User: How does a binder cover a mostly helical surface where leucine, isoleucine and methionine lie among histidines, glutamates and lysines? It has to bury the greasy groups without stranding the polar ones. The target is a Haemophilus transcription factor, possibly a single domain of it.

Target sequence: MNIIDKIKNNLINSEREGNKTAEFHYQVLINADELKDIDAEEFCQKLSLTDGYKSEFRKMIKLANHIKSKGKKII

Starting minibinder, 81 residues: SREELRRKIERLRRLLRALEEALEQADLGDEEIELIEFFIDFAYRQADVIEEKLNPNVIPIVDVFIQVAEILFESVEAALQ

Co-folded model of the target and the binder:
Amino acid sequence: MNIIDKIKNNLINSEREGNKTAEFHYQVLINADELKDIDAEEFCQKLSLTDGYKSEFRKMIKLANHIKSKGKKII
Amino acid sequence: SREELRRKIERLRRLLRALEEALEQADLGDEEIELIEFFIDFAYRQADVIEEKLNPNVIPIVDVFIQVAEILFESVEAALQ
């Protein structure tokens, strides 16, 4: 199962619980290395997300890269 | 447990407040400031939403937000004037 399919399943489950936004940001942060080369439009299209998530995706990737540049790991 | 989640949300909020205060004193570039402010705003919004529902299943997510806040605070603290 690829990373996009895993994230999609997690978002579907989190939406039922009203936590989709938190789950989205969490999933992008913890998977940033696997997602860094994916275009934000492609990512949101594959996950059936609205345009507002594109800027959030880009910013979360930048945040993850920033943390990595400090020599730190999330987890 | 819901009590555990509530304690983690309060810890997250405490860290965000400390981060905001440190950011005001730090000698950082505009891009880094903007990125940290983005995280602070996002994290406060999520703390409010999560506390309304108080579903313990999100504890791992909150733990990550706490870790990010801690990492950002360390970097800002290193840049204090």

Expert: This binder uses its second and third helices and the loop between them. Each candidate is compared with the template, meaning the best design so far. All structures and outcomes here are computed predictions, not laboratory measurements.

User: Is Q67R predicted to improve on the starting design?

Expert: Yes, it is a predicted improvement. On binder helix 3, glutamine hydrogen-bonds to the backbone of target I75. Arginine bonds instead to the backbone of target K73 and lies against I74, so its length may let it combine polar and nonpolar contact along this loop. This candidate becomes the template.

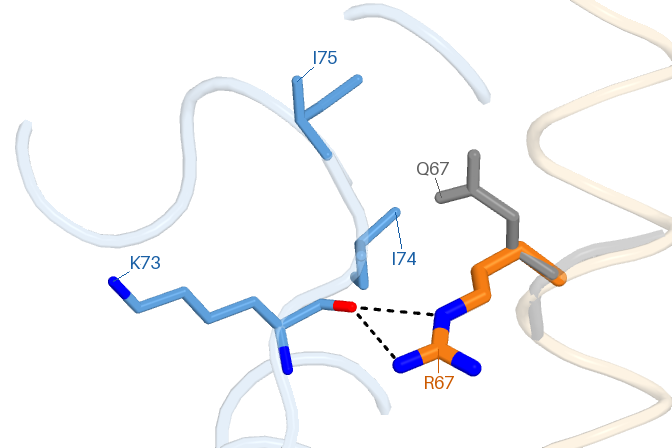
Q67R beside target K73, I74 and I75, with the old side chain gray, the new one orange and target residues blue. Dashes in these pictures mark polar contacts in a single prediction; only those that persist from model to model count as bonds in the text.

User: Do F42S, Q46P and V49A together help or hurt?

Expert: They hurt predicted binding. On helix 2, serine only grazes target H25, where phenylalanine rests firmly. Proline loses glutamine's contact with target T21 and its hydrogen bond to the A22 backbone, while position 49 stays marginal. Lost packing and proline's strain on a helix are both plausible causes.

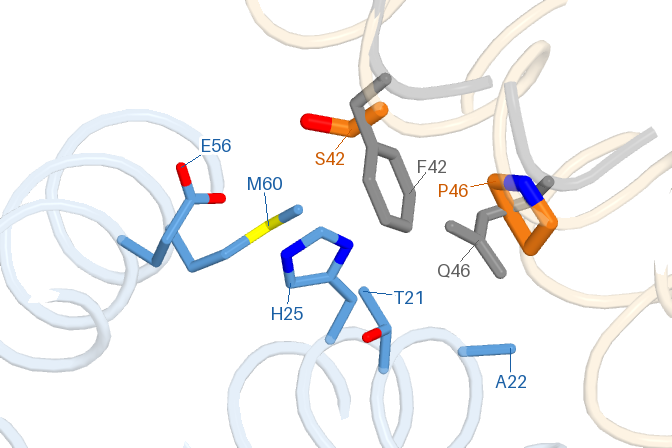
Q46P and F42S with target T21, A22, H25, E56 and M60.

User: Do D30E, N57S and V58M reduce affinity?

Expert: No, predicted affinity stays about level, and the template stands. Binder position 30 has no stable contact either way. On helix 3, serine turns a faint contact with target E17 into a hydrogen bond, and methionine meets target N19 as valine does. The added bond brings no evident net gain.

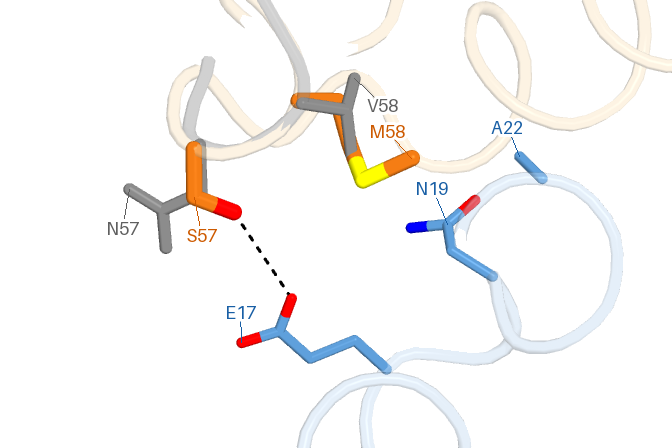
V58M and N57S near target E17, N19 and A22.

User: What does F65H do to binding?

Expert: It weakens binding in the model. Phenylalanine on helix 3 sits against target A22, whereas histidine only brushes A22 and H25. This spot seems to suit a large nonpolar ring better than a smaller, polar one.

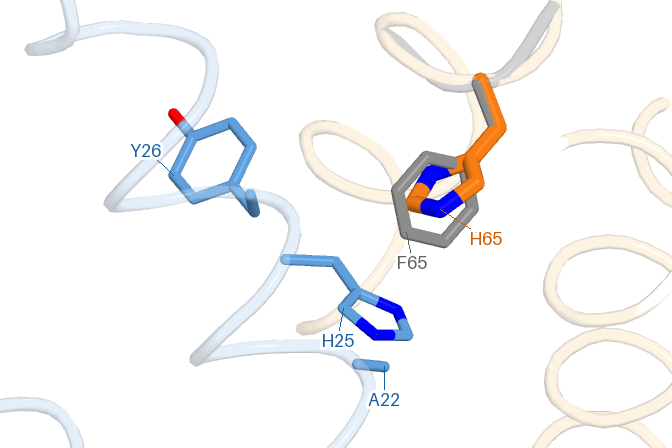
F65H with target A22, H25 and Y26.

User: How do F38Y, V64I and R67F alter recognition?

Expert: Predicted recognition worsens. Tyrosine adds hydrogen bonds to target H25 and E56, and isoleucine keeps valine's partners. However, phenylalanine lacks arginine's bond to the backbone of target K73, and binder V68 loses target I74. A looser hold on that loop may be responsible, though no replacement is isolated.

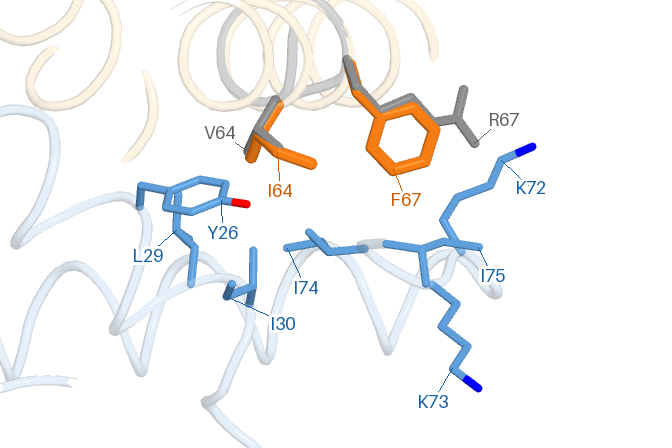
V64I and R67F among target Y26, I30, K73 and I74.

User: Does I61V push affinity up or down?

Expert: Neither direction, the prediction suggests. The shorter helix 3 side chain gives up target E23 but keeps A22 and Y26, and binder F65 also reaches that tyrosine. The extra carbon appears dispensable, but the template keeps isoleucine.

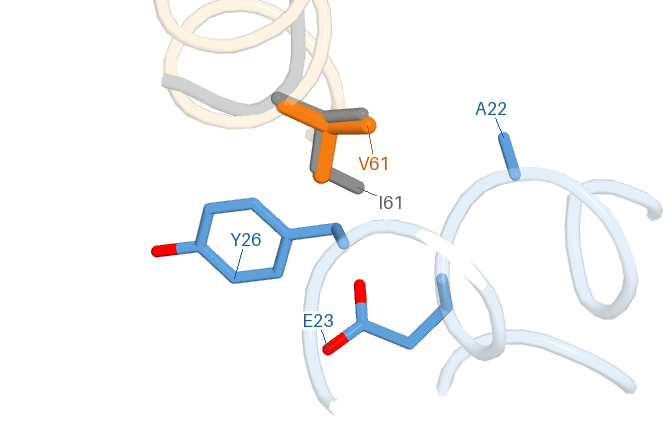
I61V beside target A22, E23 and Y26.

User: Is K53G expected to improve on the template?

Expert: No, they are predicted to be roughly equal. Lysine, near the end of helix 2, leans on target E17 and G18, while glycine makes no lasting contact. That packing apparently contributes little.

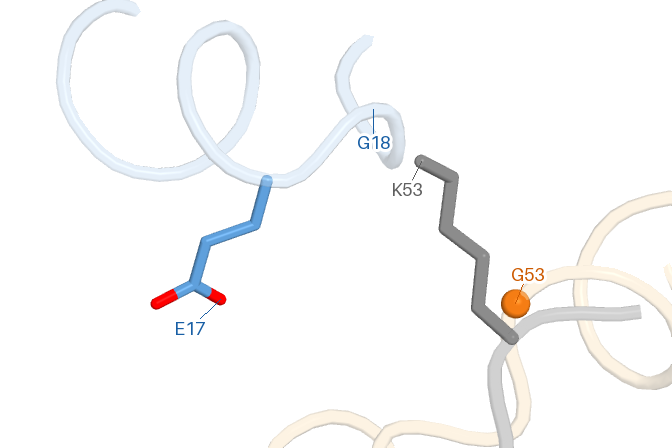
K53G near target E17 and G18.

User: Does Q46L help or hurt?

Expert: It hurts, according to the model. Leucine lies against target T21, A22 and H25, but its side chain cannot hydrogen-bond to the A22 backbone as glutamine does. Binder V64 also loses target I30. Position 46 seems to need a polar group more than extra greasy surface.

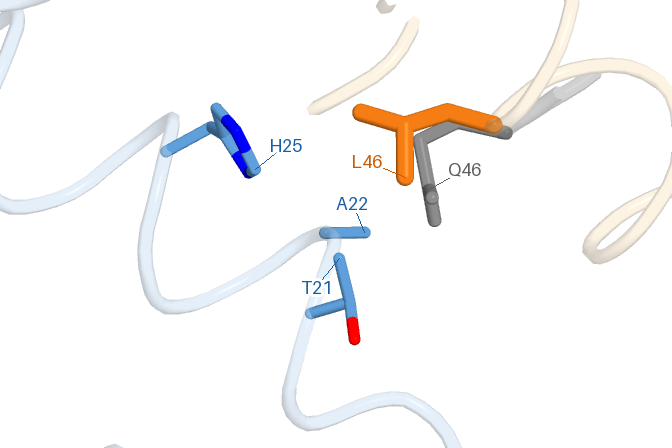
Q46L with target T21, A22 and H25.

User: Do E32S, L35F and K53D reduce affinity?

Expert: Yes, they reduce predicted affinity. Serine loses glutamate's hydrogen bond to target H66 and its salt bridge with K70. Phenylalanine keeps target L63 and H66 but loses K62, and aspartate scarcely reaches target E17, a like charge. Both ends of helix 2 change at once, so the cause is unresolved.

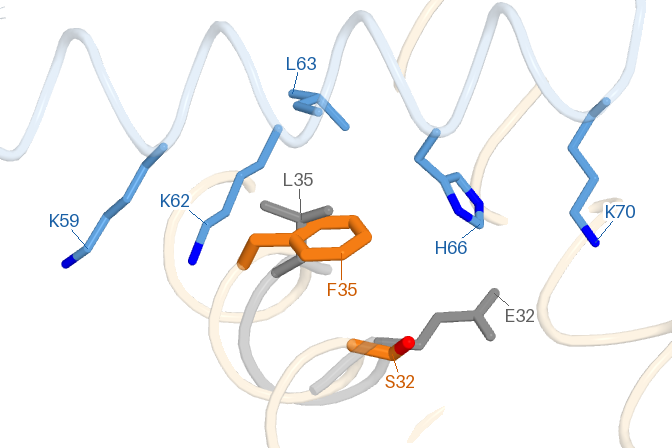
L35F and E32S near target K62, L63, H66 and K70.

User: What does V49T do to binding?

Expert: Nothing notable; modelled binding holds steady. Valine on helix 2 only skims target G18, and threonine, similar in shape but polar, finds no regular partner. There seems to be little contact to lose.

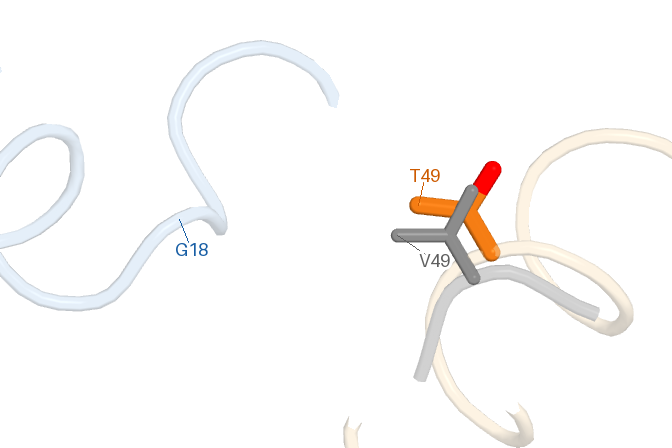
V49T near target G18.

User: How do F38N, F39Y and N55Y alter recognition?

Expert: Predicted recognition is essentially unchanged. Asparagine gives up phenylalanine's broad coverage of target E56, K59 and M60. Binder Y39 still meets target L63, and Y55, in the loop, settles against target E17. Either the changes offset each other or the ring at 38 matters less than its contacts suggest.

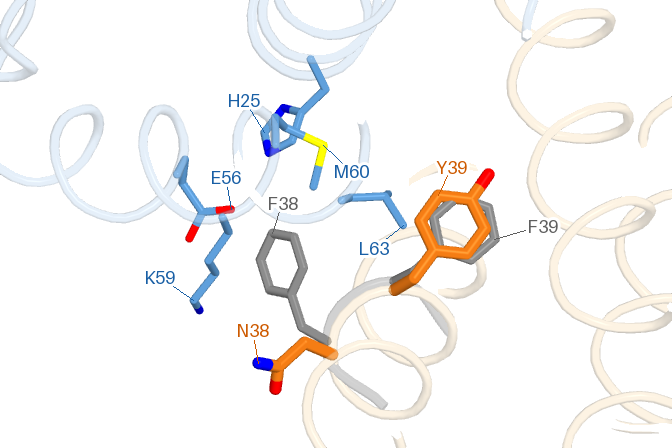
F38N and F39Y with target E56, K59, M60 and L63.

User: Do F39M, Q46D and K53G push affinity up or down?

Expert: Up, in the prediction, and all three enter the template alongside R67. Methionine keeps target L63, while aspartate trades the backbone bond at target A22 for a hydrogen bond to H25. Nearby, binder F42 gains target M60 and L63, and binder R45 forms a salt bridge with target E56. Glycine loses its contacts, as it does when tried alone without effect. The flexible methionine, the short aspartate or both may therefore help helix 2 sit more snugly.

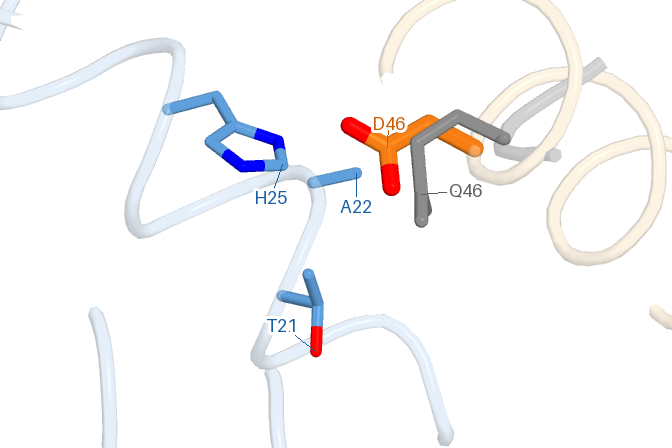
Q46D beside target T21, A22 and H25.

User: Is the candidate with E32Q, L35K and F38L predicted to improve on this new template?

Expert: No, it comes out roughly equal. Glutamine lets go of target H66 and K70, and leucine keeps only target K59. Lysine's long stem covers target K62, L63 and H66, and binder E34 gains a salt bridge with K62, which may compensate.

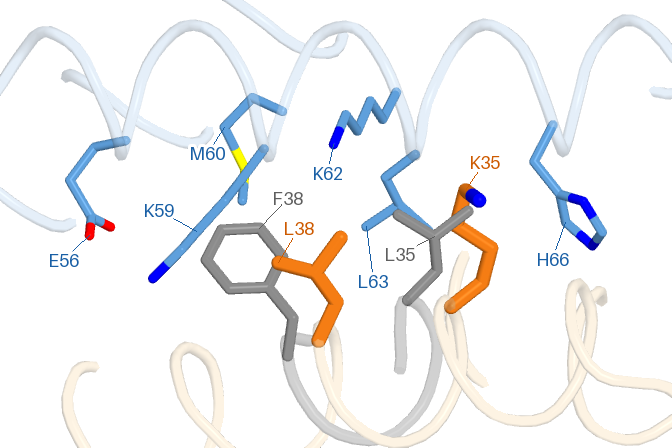
L35K and F38L among target K59, M60, K62, L63 and H66.

User: Does E74Y help or hurt?

Expert: Neither, in the model. Glutamate on helix 3 pairs with target K72, and tyrosine makes no persistent contact. That salt bridge seems to add little, as is common when water competes for both charges.

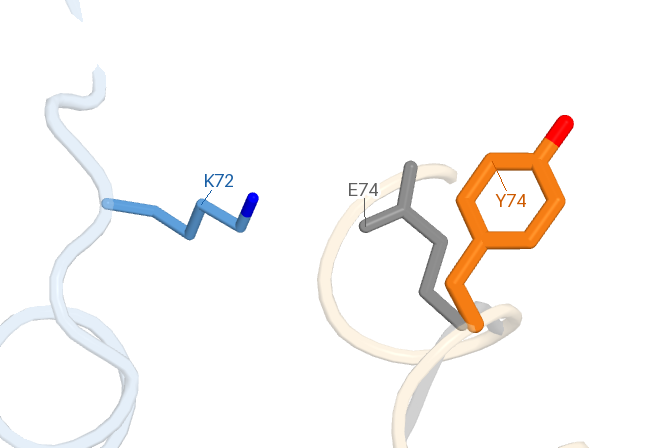
E74Y near target K72.

User: Do E32S, L72Y and S75D reduce affinity?

Expert: No, they leave computed affinity about where it is. Serine keeps a hydrogen bond to target H66 but loses the salt bridge with K70, which aspartate now supplies from helix 3. Tyrosine extends beyond target L63 to H66, I67 and K70, also bonding to H66. The wider contact yields no net benefit.

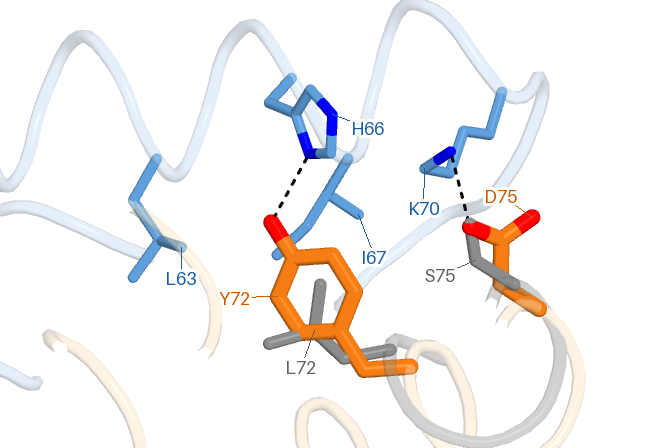
L72Y and S75D with target L63, H66, I67 and K70.

User: What does R45K do to binding?

Expert: Predicted binding holds steady. Lysine preserves the positive charge on helix 2 but loses the salt bridge with target E56. This suggests that the bridge is not the main source of the template's advantage.

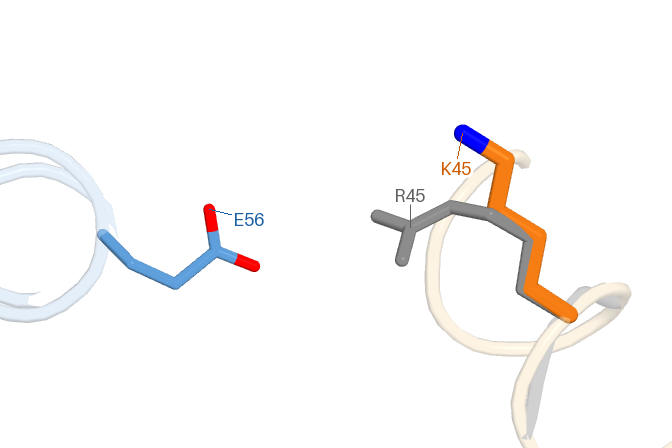
R45K near target E56.

User: How do V49T, N55P and I61V alter recognition?

Expert: Modelled recognition is much the same. Proline exchanges the loop's hydrogen bond to target E17 for contact with N19, which binder V58 loses. Threonine stays peripheral, and valine again drops target E23. This edge of the interface appears tolerant.

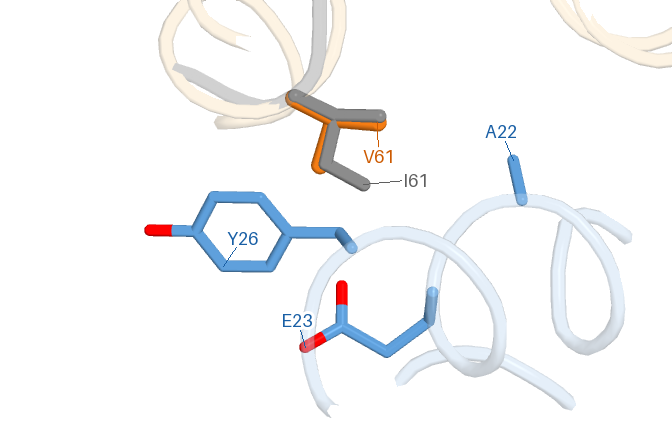
I61V with target A22, E23 and Y26.

User: Does E32I push affinity up or down?

Expert: Neither way, by the prediction. Isoleucine still rests on target H66 but forfeits both the hydrogen bond there and the salt bridge with K70. Those polar links look optional in this template.

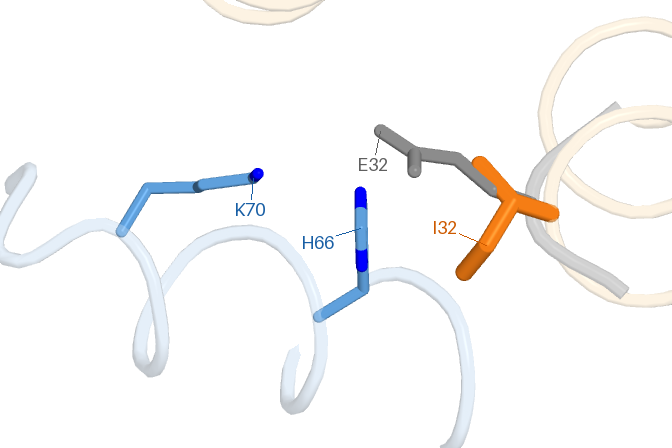
E32I beside target H66 and K70.

User: Are D46L, F65Y and V68L together predicted to be an improvement?

Expert: No, the prediction is a large step backward. Leucine at 46 removes the hydrogen bond to target H25. Tyrosine bonds to the backbone of target A22 and Y26 but loses L29, leucine at 68 swaps target I74 for L63, and binder V64 loses target I30. The earlier Q46L result makes position 46 a suspect, though crowding from the two larger helix 3 residues may contribute.

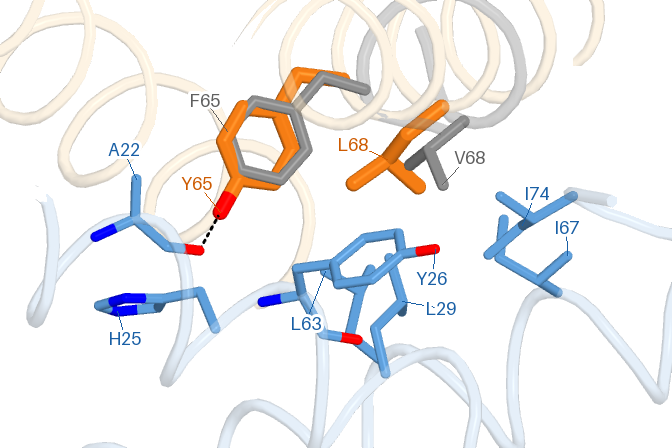
F65Y and V68L among target A22, H25, Y26, L29, L63, I67 and I74.

User: Which design is best overall?

Expert: It is the template carrying F39M, Q46D, K53G and Q67R. It is predicted to bind far better than the starting design, and its interface is modelled with confidence.

Final sequence: SREELRRKIERLRRLLRALEEALEQADLGDEEIELIEFMIDFAYRDADVIEEGLNPNVIPIVDVFIRVAEILFESVEAALQ

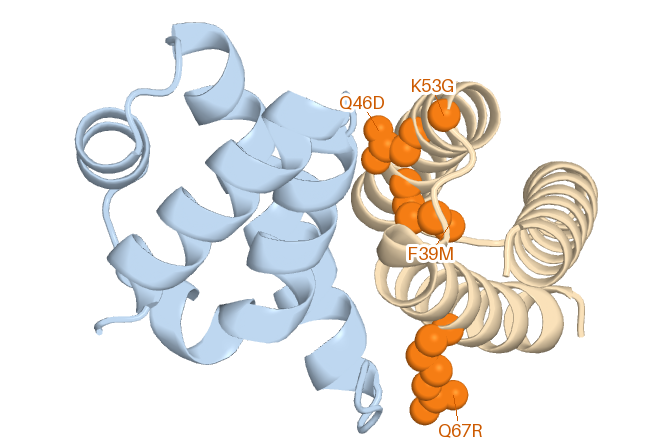
The final complex, with the target pale blue, the binder pale orange and side chains that differ from the start as orange spheres.

User: What does this target want from a binder?

Expert: The predictions favor a nonpolar face with well-placed hydrogen bonds. On helix 2, M39 and F42 cover target H25, M60 and L63. On helix 3, I61, V64, F65 and V68 cover target Y26, L29, I30, I67 and I74. Binder position 46 does best with a polar side chain, here aspartate bonded to target H25, and position 67 with arginine reaching the backbone of the target's terminal loop.

They disfavor leucine at 46 and histidine at 65. Serine at 42, proline at 46, tyrosine at 65, leucine at 68 and phenylalanine at 35 or 67 deserve caution, though each appears only in combination. The salt bridges from binder positions 32, 45 and 74 can each be lost at little predicted cost.